Interviewer: A tryptophan sits in a loop at this site, on a WYL domain-containing protein from Secundilactobacillus. The target sequence is: MLPGGKKINYKFRYWAYPQTALDKLPNSRVTHTYPDGSVDIEGADLGAQGALLWVLSQGKNLKVIRPQSLVDLVKANLKATLAFYEDDAE

The starting antibody Fv is: VH: QVQLQQPGAELVKPGASVKLSCKASGYTFTIYLMNWVKQRPGQGLEWIGNILSLNGVTNYNERFKSKATLTVDTSSSTAYMQLSSLTSDDSAVYYCARGYGSEVPFAYWGQGTLVTVSA VL: EIVMTQAAPSVPVTPGESVSISCRSSKSLLDSRGDTLLYWFLQRPGQSPQLLIYRVSNRLSGVPDRFSGSGSGTAFTLRISRVEAEDVGVYYCLQALDSPATFGAGTKLELK

The two are predicted to dock like this:
């Protein structure tokens, strides 16, 4: 599984409504706002498995800025998922 | 209907401060960023900054960081901009503007407040 | 900061004809999600700015289909077909990629 009960300190850029992320991420806060309407959200002590599932559910509305370990997990999951559909002939 | 209500005019003296209001209605105030924009007479538009209504986090254009202070009052669904140490260069129309979702910033504008700085 | 250039300060037009208004940015406006963060506004005399086009080519609800946007990278165009009297005003482009957001200086559309 994921390096599993590991807690992470994270920073995400988020393009959906900020409250949606804050409701899912205990003790998180918005730390920056952008002219395009997106925000940075930061927090600590997040379980990596739960984070990965939720992050993947957000699609392009969420970019993981840190930690790199979570970025790598997201990349691996998306690559594997995409491969299912690229390997189909016909 | 989304509405952003701003007073039409403020007459102020040089060196004073003024606090401009932008009262929001027709949406959930706390989930959107509010932008502020300056327009001097006969001139273009300058972005001053924005503020997240939920928690008051701000992003300022560096040119306005010592001039403008953005705040919110969630109980009255009102955003504020205080302009300090007013000079004639601050005479302008000031707009508040809100996005539609995160994909369409600046979708809704107030009518603007004309600030006139004169002795 | 990103400089937005609208080279033409005014464009005269005859009602019923078409016009194009240009905008250039000092840097690509493509964001990390693959969206290009370029916006067009109209400010009619005595009124606040009105958003017309978001992300290069998307018309805001209620904006007539005679308004269309195009472009990519650093070069953008707003086209107005069959210009009407109500289209008179100043057109601004805006980038929202980087802080501070910055507007072009505006292009005034005038009837001949």
């Amino acid at each position: 599984m994921l390096p599993g009960g590991k807690k992470i300190n994270y920073k995400f850029r988020y393009w959906a409504y900020p409250q949606t992320a804050l409701d899912k991420l205990p003790n998180s806060r918005v730390t920056h706002t952008y002219p395009d309407g997106s925000v940075d959200i930061e927090g600590a002590d997040l379980g990596a498995q739960g984070a990965l599932l939720w992050v993947l559910s957000q699609g392009k509305n969420l970019k993981v800025i840190r930690p790199q370990s979570l970025v790598d997990l997201v990349k691996a999951n998306l690559k594997a998922t995409l491969a299912f559909y690229e390997d189909d002939a016909e | 209907q989304v509405q952003l209500q701003q007073p039409g005019a403020e007459l102020v003296k040089p060196g004073a401060s003024v606090k401009l209001s932008c009262k929001a209605s027709g949406y959930t105030f706390t989930i959107y960023l509010m932008n502020w924009v300056k327009q001097r007479p006969g001139q273009g538009l300058e972005w001053i900054g924005n503020i997240l209504s939920l928690n008051g986090v701000t992003n300022y254009n560096e040119r306005f960081k010592s001039k403008a202070t953005l705040t919110v009052d969630t109980s009255s669904s009102t955003a504020y901009m205080q302009l300090s140490s007013l000079t004639s260069d601050d005479s302008a129309v000031y707009y508040c503007a809100r996005g539609y979702g995160s994909e369409v910033p600046f979708a809704y504008w107030g009518q603007g407040t004309l600030v006139t700085v004169s002795a | 900061e990103i400089v937005m250039t609208q080279a033409a300060p005014s464009v005269p037009v005859t009602p019923g004809e078409s016009v194009s208004i240009s905008c250039r940015s000092s840097k690509s406006l493509l964001d990390s999600r693959g969206d290009t963060l370029l916006y067009w506004f109209l400010q009619r005399p005595g009124q606040s700015p009105q958003l017309l086009i978001y992300r290069v080519s998307n018309r805001l609800s209620g904006v007539p289909d005679r308004f269309s946007g195009s472009g990519s990278g650093t070069a953008f165009t707003l086209r107005i077909s069959r210009v009407e009297a109500e289209d008179v005003g100043v057109y601004y482009c805006l980038q929202a990629l980087d802080s501070p957001a910055t507007f072009g200086a505006g292009t005034k559309l005038e009837l001949k």

How should I read your answers?

Designer: Every structure and binding change here is computed, and none is measured. Numbering runs sequentially along each chain. I label antibody residues heavy or light, and the rest belong to the target. Each step is compared with the baseline, the best design so far.

Interviewer: Do heavy V57Y and F106Q leave binding intact?

Designer: No, they are predicted to impair it, so the baseline stays. In CDR-H2, heavy Tyr57 keeps valine's packing on Val30, His32 and Thr33 and adds a hydrogen bond to Thr31's backbone. Heavy Gln106 loses a faint touch on Pro35. These contacts don't explain the decline.

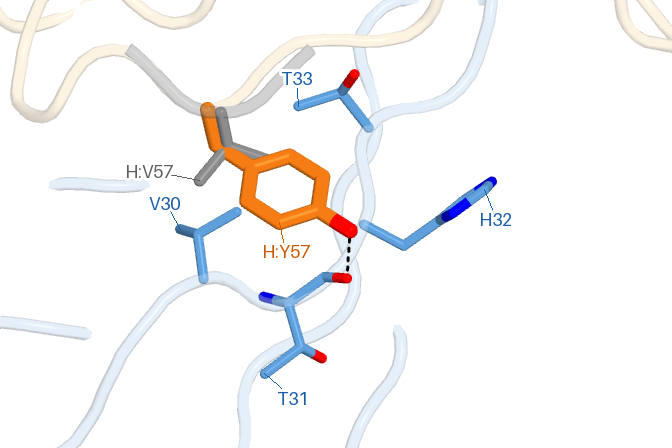
Heavy V57Y beside target Val30, Thr31, His32 and Thr33, with the old side chain gray, the new one orange and the target blue. Dashes in these pictures mark polar contacts in a single prediction; the text goes by what most predictions agree on, which may be fewer bonds.

Interviewer: Are heavy L52F and G101E deleterious to binding?

Designer: No, they are predicted to be advantageous, and both enter the baseline. Heavy Leu52 packs only on Val30, while phenylalanine also reaches Pro18 and Leu22, a hydrophobic patch that plausibly suits a larger ring. In CDR-H3, heavy Glu101 packs on Tyr17, which glycine only grazes. Either change could contribute.

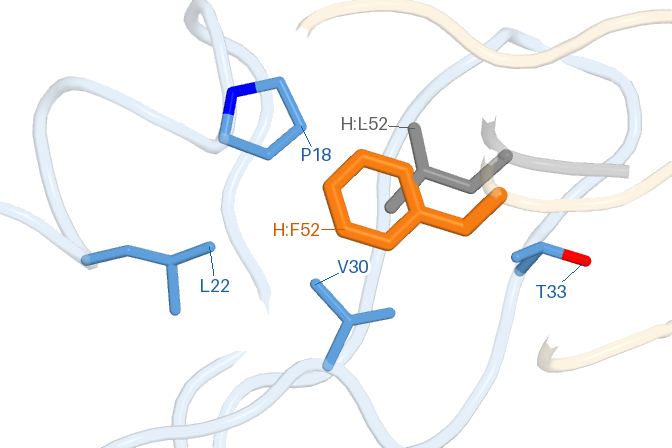
Heavy L52F with target Pro18, Leu22, Val30 and Thr33.

Interviewer: Would ordering heavy F52V with E103W give me a better binder?

Designer: No, a worse one by prediction. Heavy Val52 gives up Pro18, Leu22 and Val30 for Thr33, while heavy Trp103, like the glutamate, hardly meets the target. Uncovering the hydrophobic patch is the likely cost, though it isn't isolated.

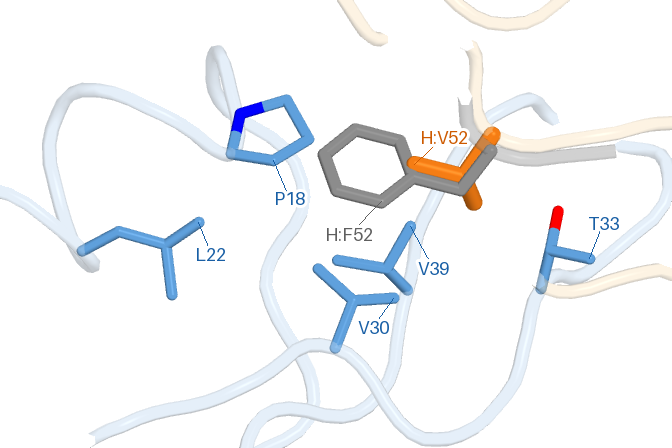
Heavy F52V with target Pro18, Leu22, Val30 and Thr33.

Interviewer: Is light S99I something I'd regret ordering?

Designer: Probably; modelled binding gets worse. Both side chains pack on Pro35 from CDR-L3. Elsewhere, heavy Asn59 trades packing on Thr33 for a hydrogen bond to His32, and heavy Glu101 leaves Tyr17. The branched side chain may unsettle the fit.

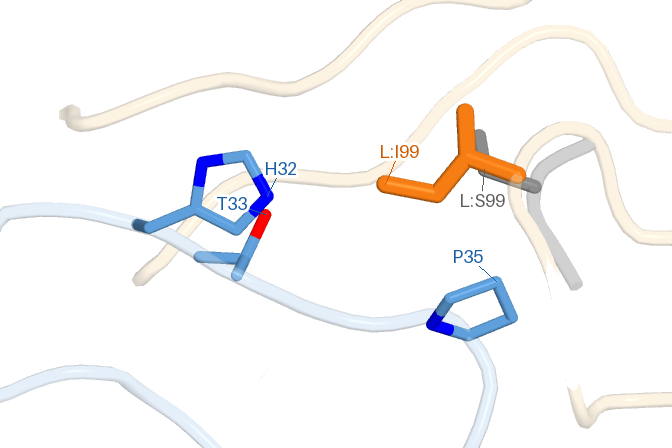
Light S99I with target His32, Thr33 and Pro35.

Interviewer: Do heavy I31L and S102V, with light L37Y, undermine what the baseline does well?

Designer: No, they keep pace in the predictions, but aren't adopted. Heavy Leu31 still packs on Gln19, and light Tyr37 on Asp36. Heavy Val102 keeps Ala16 but loses Trp15. Light Asp35 gains a salt bridge to Lys60 as light Arg33 loses a backbone hydrogen bond there, so the effects may cancel.

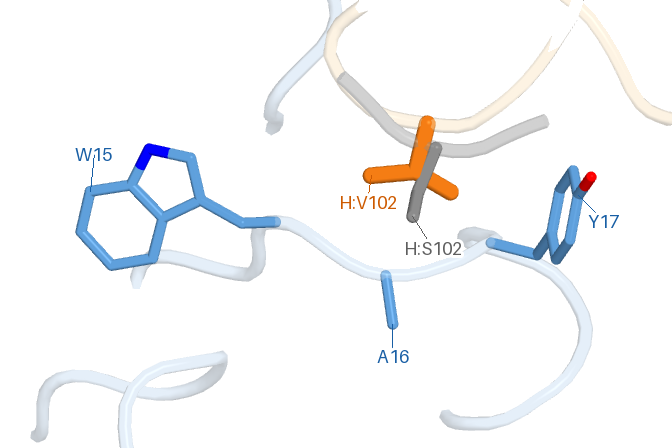
Heavy S102V with target Trp15, Ala16 and Tyr17.

Interviewer: Do light A96N and S99G leave binding intact?

Designer: Yes, predicted binding is essentially untouched, and the baseline stays. Light Asn96 retains alanine's packing on Pro35 and Asp36 and adds hydrogen bonding to their backbone. Light Gly99 nearly lets go of Pro35, perhaps offsetting that.

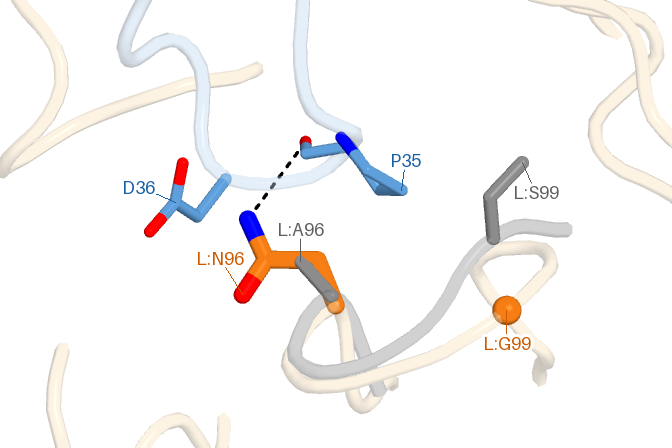
Light A96N and S99G with target Pro35 and Asp36.

Interviewer: Are heavy L33T, E101Y and E103F deleterious?

Designer: Yes, the predictions say so. In CDR-H1, heavy Thr33 keeps leucine's contact with target Thr33 but loses Gly37, possibly because it is shorter. The aromatics find no new partners: heavy Tyr101 still packs on Tyr17, and heavy Phe103 only skims Asp36.

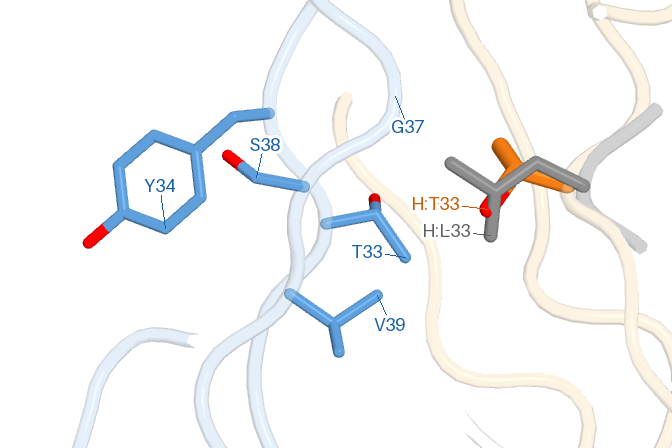
Heavy L33T with target Thr33 and Gly37.

Interviewer: Would ordering heavy S102P give me a better binder?

Designer: Yes, a better one by prediction, and it becomes the baseline. Serine packs on Trp15 and Ala16, proline on Ala16 and Tyr17, while heavy Glu101 loosens from Tyr17. Proline's ring may suit that surface and stiffen CDR-H3. As the only change, it earns the credit.

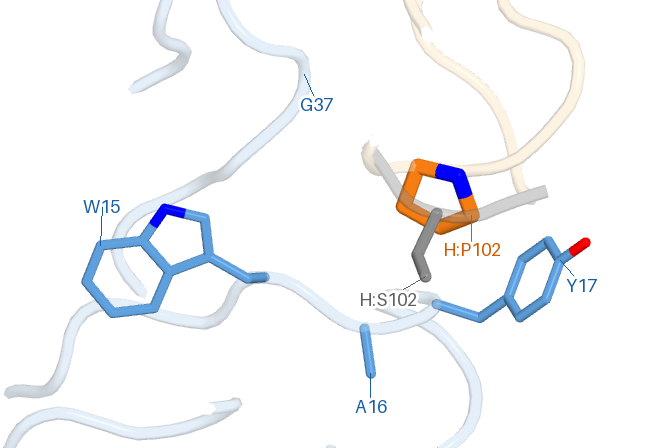
Heavy S102P with target Trp15, Ala16 and Tyr17.

Interviewer: Would I regret heavy Y32F?

Designer: Not really; computed binding is about unchanged, and the baseline keeps tyrosine. Phenylalanine loses the hydrogen bond to Tyr17 but still packs against it, suggesting the hydroxyl contributes little.

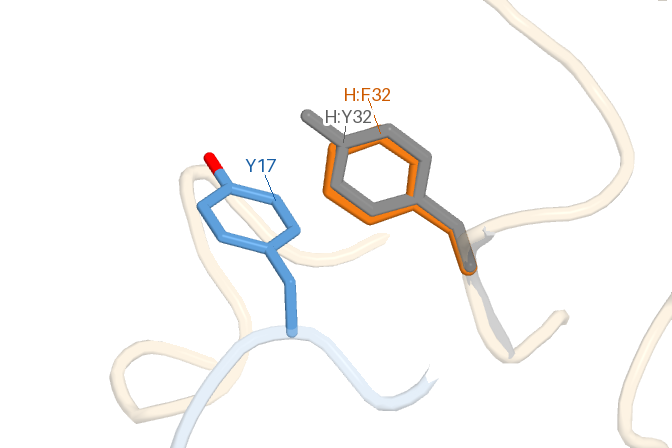
Heavy Y32F with target Tyr17.

Interviewer: Do heavy V57S and P105K undermine the baseline?

Designer: Yes, predicted binding falls sharply. Heavy Ser57 abandons Thr31 and His32 to pack on Val30 and hydrogen-bond to its backbone. Heavy Lys105 packs on Asp36 as proline does, but forms no salt bridge. Lost strand packing or a looser CDR-H3 could be responsible.

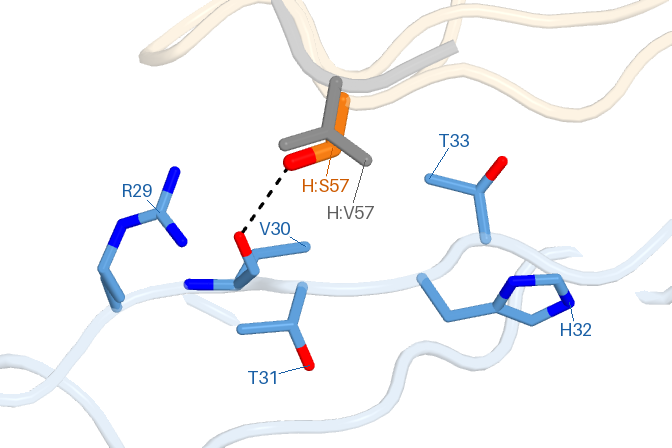
Heavy V57S with target Val30, Thr31 and His32.

Interviewer: Do light R33Y and D98E leave binding intact?

Designer: No, they are predicted to impair it severely. From CDR-L1, light Arg33 packs on Trp15 and Lys60 and hydrogen-bonds to the Lys60 backbone. Tyrosine retains only Trp15. Light residue 98 merely brushes Pro35 either way, so I suspect the lost arginine.

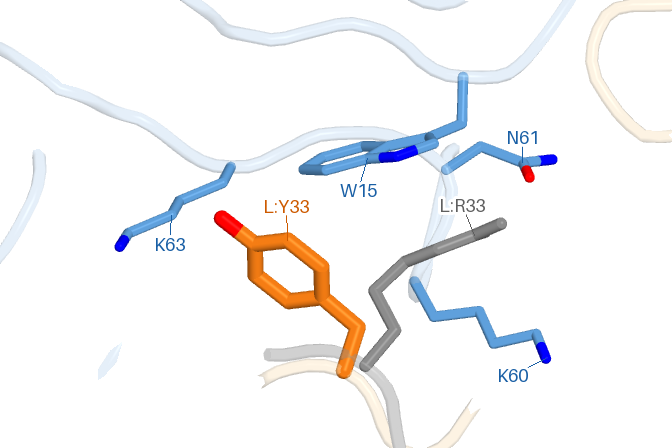
Light R33Y with target Trp15, Lys60 and Asn61.

Interviewer: Is heavy E101Y with light R33M deleterious?

Designer: Yes, strongly so in the predictions. Methionine is long and flexible, but lacks arginine's hydrogen-bond donors, and it keeps Trp15 while losing Lys60. Heavy Tyr101 makes no lasting contact, and heavy Tyr32 and Pro102 stop packing on Tyr17. Both losses may matter.

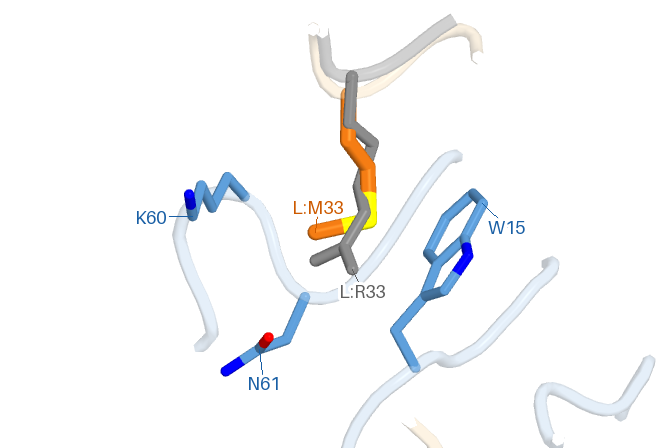
Light R33M with target Trp15, Lys60 and Asn61.

Interviewer: Would ordering heavy Y32N and Y100V with light R33G give me a better binder?

Designer: No, a far worse one by prediction, in a different pose. Heavy Asn32 and Val100 have no stable contact where the tyrosines meet Tyr17. Light Gly33 loses Trp15 and Lys60, only grazing Lys63 and Ile65. Removing these large side chains together probably unmoors the antibody.

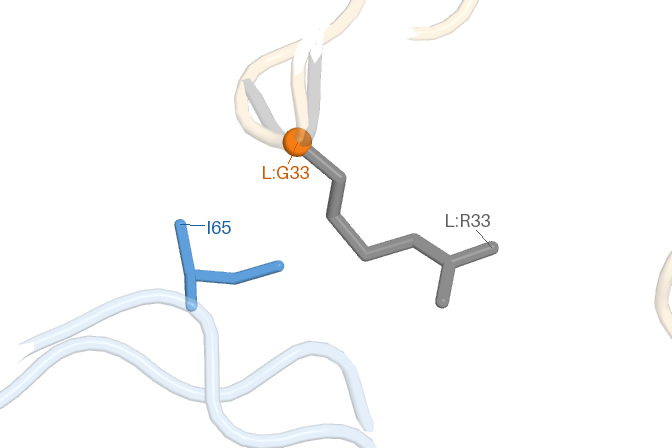
Light R33G near target Ile65, with the old binder laid onto the new pose.

Interviewer: Would I regret heavy V57Y with light D98Q?

Designer: Probably; modelled binding gets much worse. Heavy Tyr57 keeps valine's Thr31 and His32 packing, adds Thr33, and hydrogen-bonds to His32 and the Thr31 backbone. Light Gln98 remains marginal at Pro35. The contacts offer no explanation, but both designs with this tyrosine fare poorly.

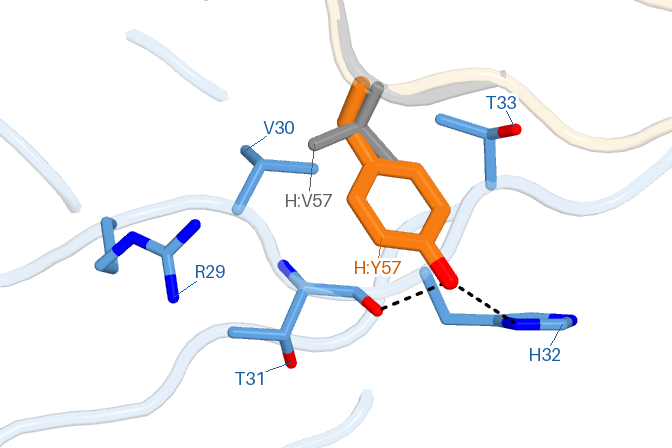
Heavy V57Y with target Thr31, His32 and Thr33.

Interviewer: Do heavy E103G, light S32I and light A96L undermine the baseline?

Designer: No, they are predicted to build on it, and all are carried forward. Light Ile32 packs on Trp15, which serine scarcely reaches. Light Leu96 puts a larger hydrophobic side chain against alanine's partners, Pro35 and Asp36. Heavy Gly103 removes a barely engaged acid near Asp36, possibly easing repulsion. Their contributions can't be separated.

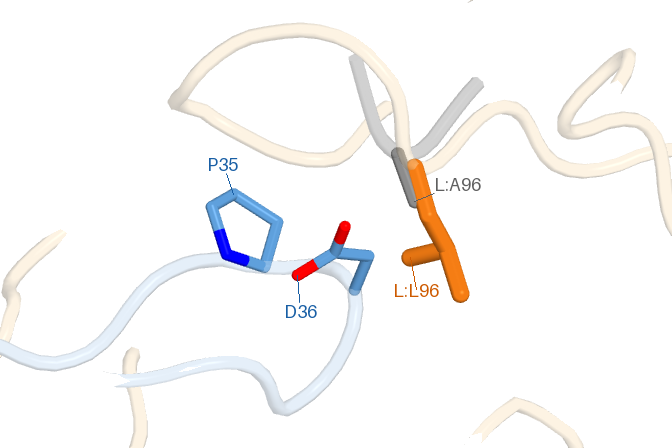
Light A96L with target Pro35 and Asp36.

Interviewer: Do heavy Y100K and P102S, with light I32E, leave binding intact?

Designer: No, they are predicted to impair it. Light Glu32 stays on Trp15 and gains salt bridges to Arg13 and Lys63, while heavy Lys100, like tyrosine, only skims Tyr17. Heavy Ser102 loses proline's packing on Ala16 and Tyr17. Undoing that helpful change may outweigh the new charge pairs.

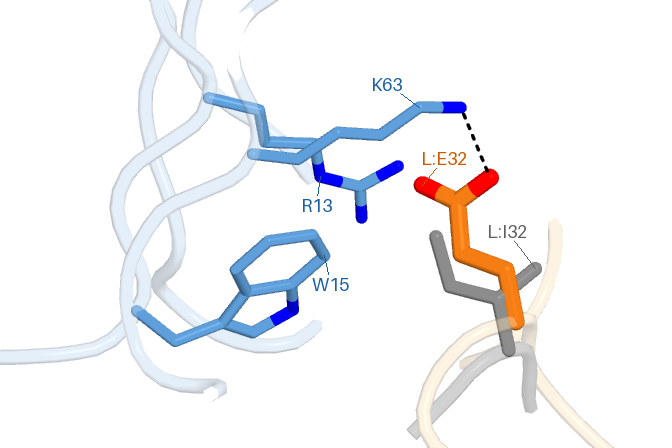
Light I32E with target Arg13, Trp15 and Lys63.

Interviewer: Which design is best overall?

Designer: The one carrying heavy L52F, G101E, S102P and E103G with light S32I and A96L. It is predicted to bind far better than the start, with a confidently modelled interface. Its sequence is: VH: QVQLQQPGAELVKPGASVKLSCKASGYTFTIYLMNWVKQRPGQGLEWIGNIFSLNGVTNYNERFKSKATLTVDTSSSTAYMQLSSLTSDDSAVYYCARGYEPGVPFAYWGQGTLVTVSA VL: EIVMTQAAPSVPVTPGESVSISCRSSKSLLDIRGDTLLYWFLQRPGQSPQLLIYRVSNRLSGVPDRFSGSGSGTAFTLRISRVEAEDVGVYYCLQLLDSPATFGAGTKLELK

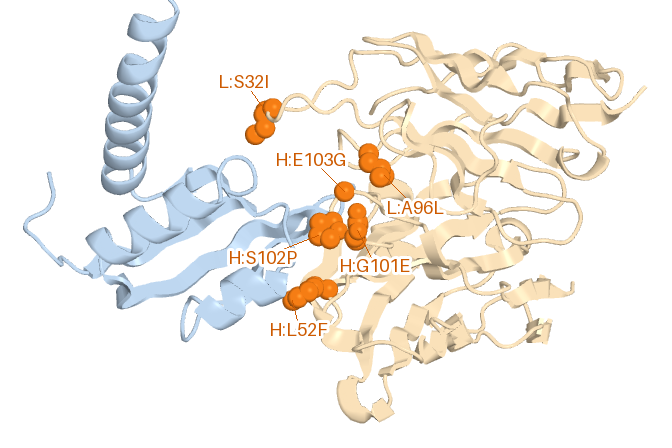
The final complex, with the target pale blue, the binder pale orange and the side chains that differ from the start as orange spheres.

Interviewer: What does this target want from a binder?

Designer: The predictions favor hydrophobic packing supported by backbone hydrogen bonds. That means phenylalanine at heavy 52 over Pro18, Leu22 and Val30, proline at heavy 102 against Ala16 and Tyr17, and an aromatic at heavy 32 on Tyr17. Light Arg33 bridges Trp15 and the Lys60 backbone, while heavy Asn50, Asn55 and Asn59 hydrogen-bond along the stretch from Val30 to Tyr34. Light Ile32 on Trp15 and light Leu96 on Pro35 and Asp36 are favored as a set with heavy Gly103.

They disfavor isoleucine at light 99, and designs that replace light Arg33, shrink heavy Phe52 or Leu33, or swap heavy Val57 for tyrosine or serine, although those changes always come with others. Extra hydrogen bonds or salt bridges alone are no assurance of better predicted binding.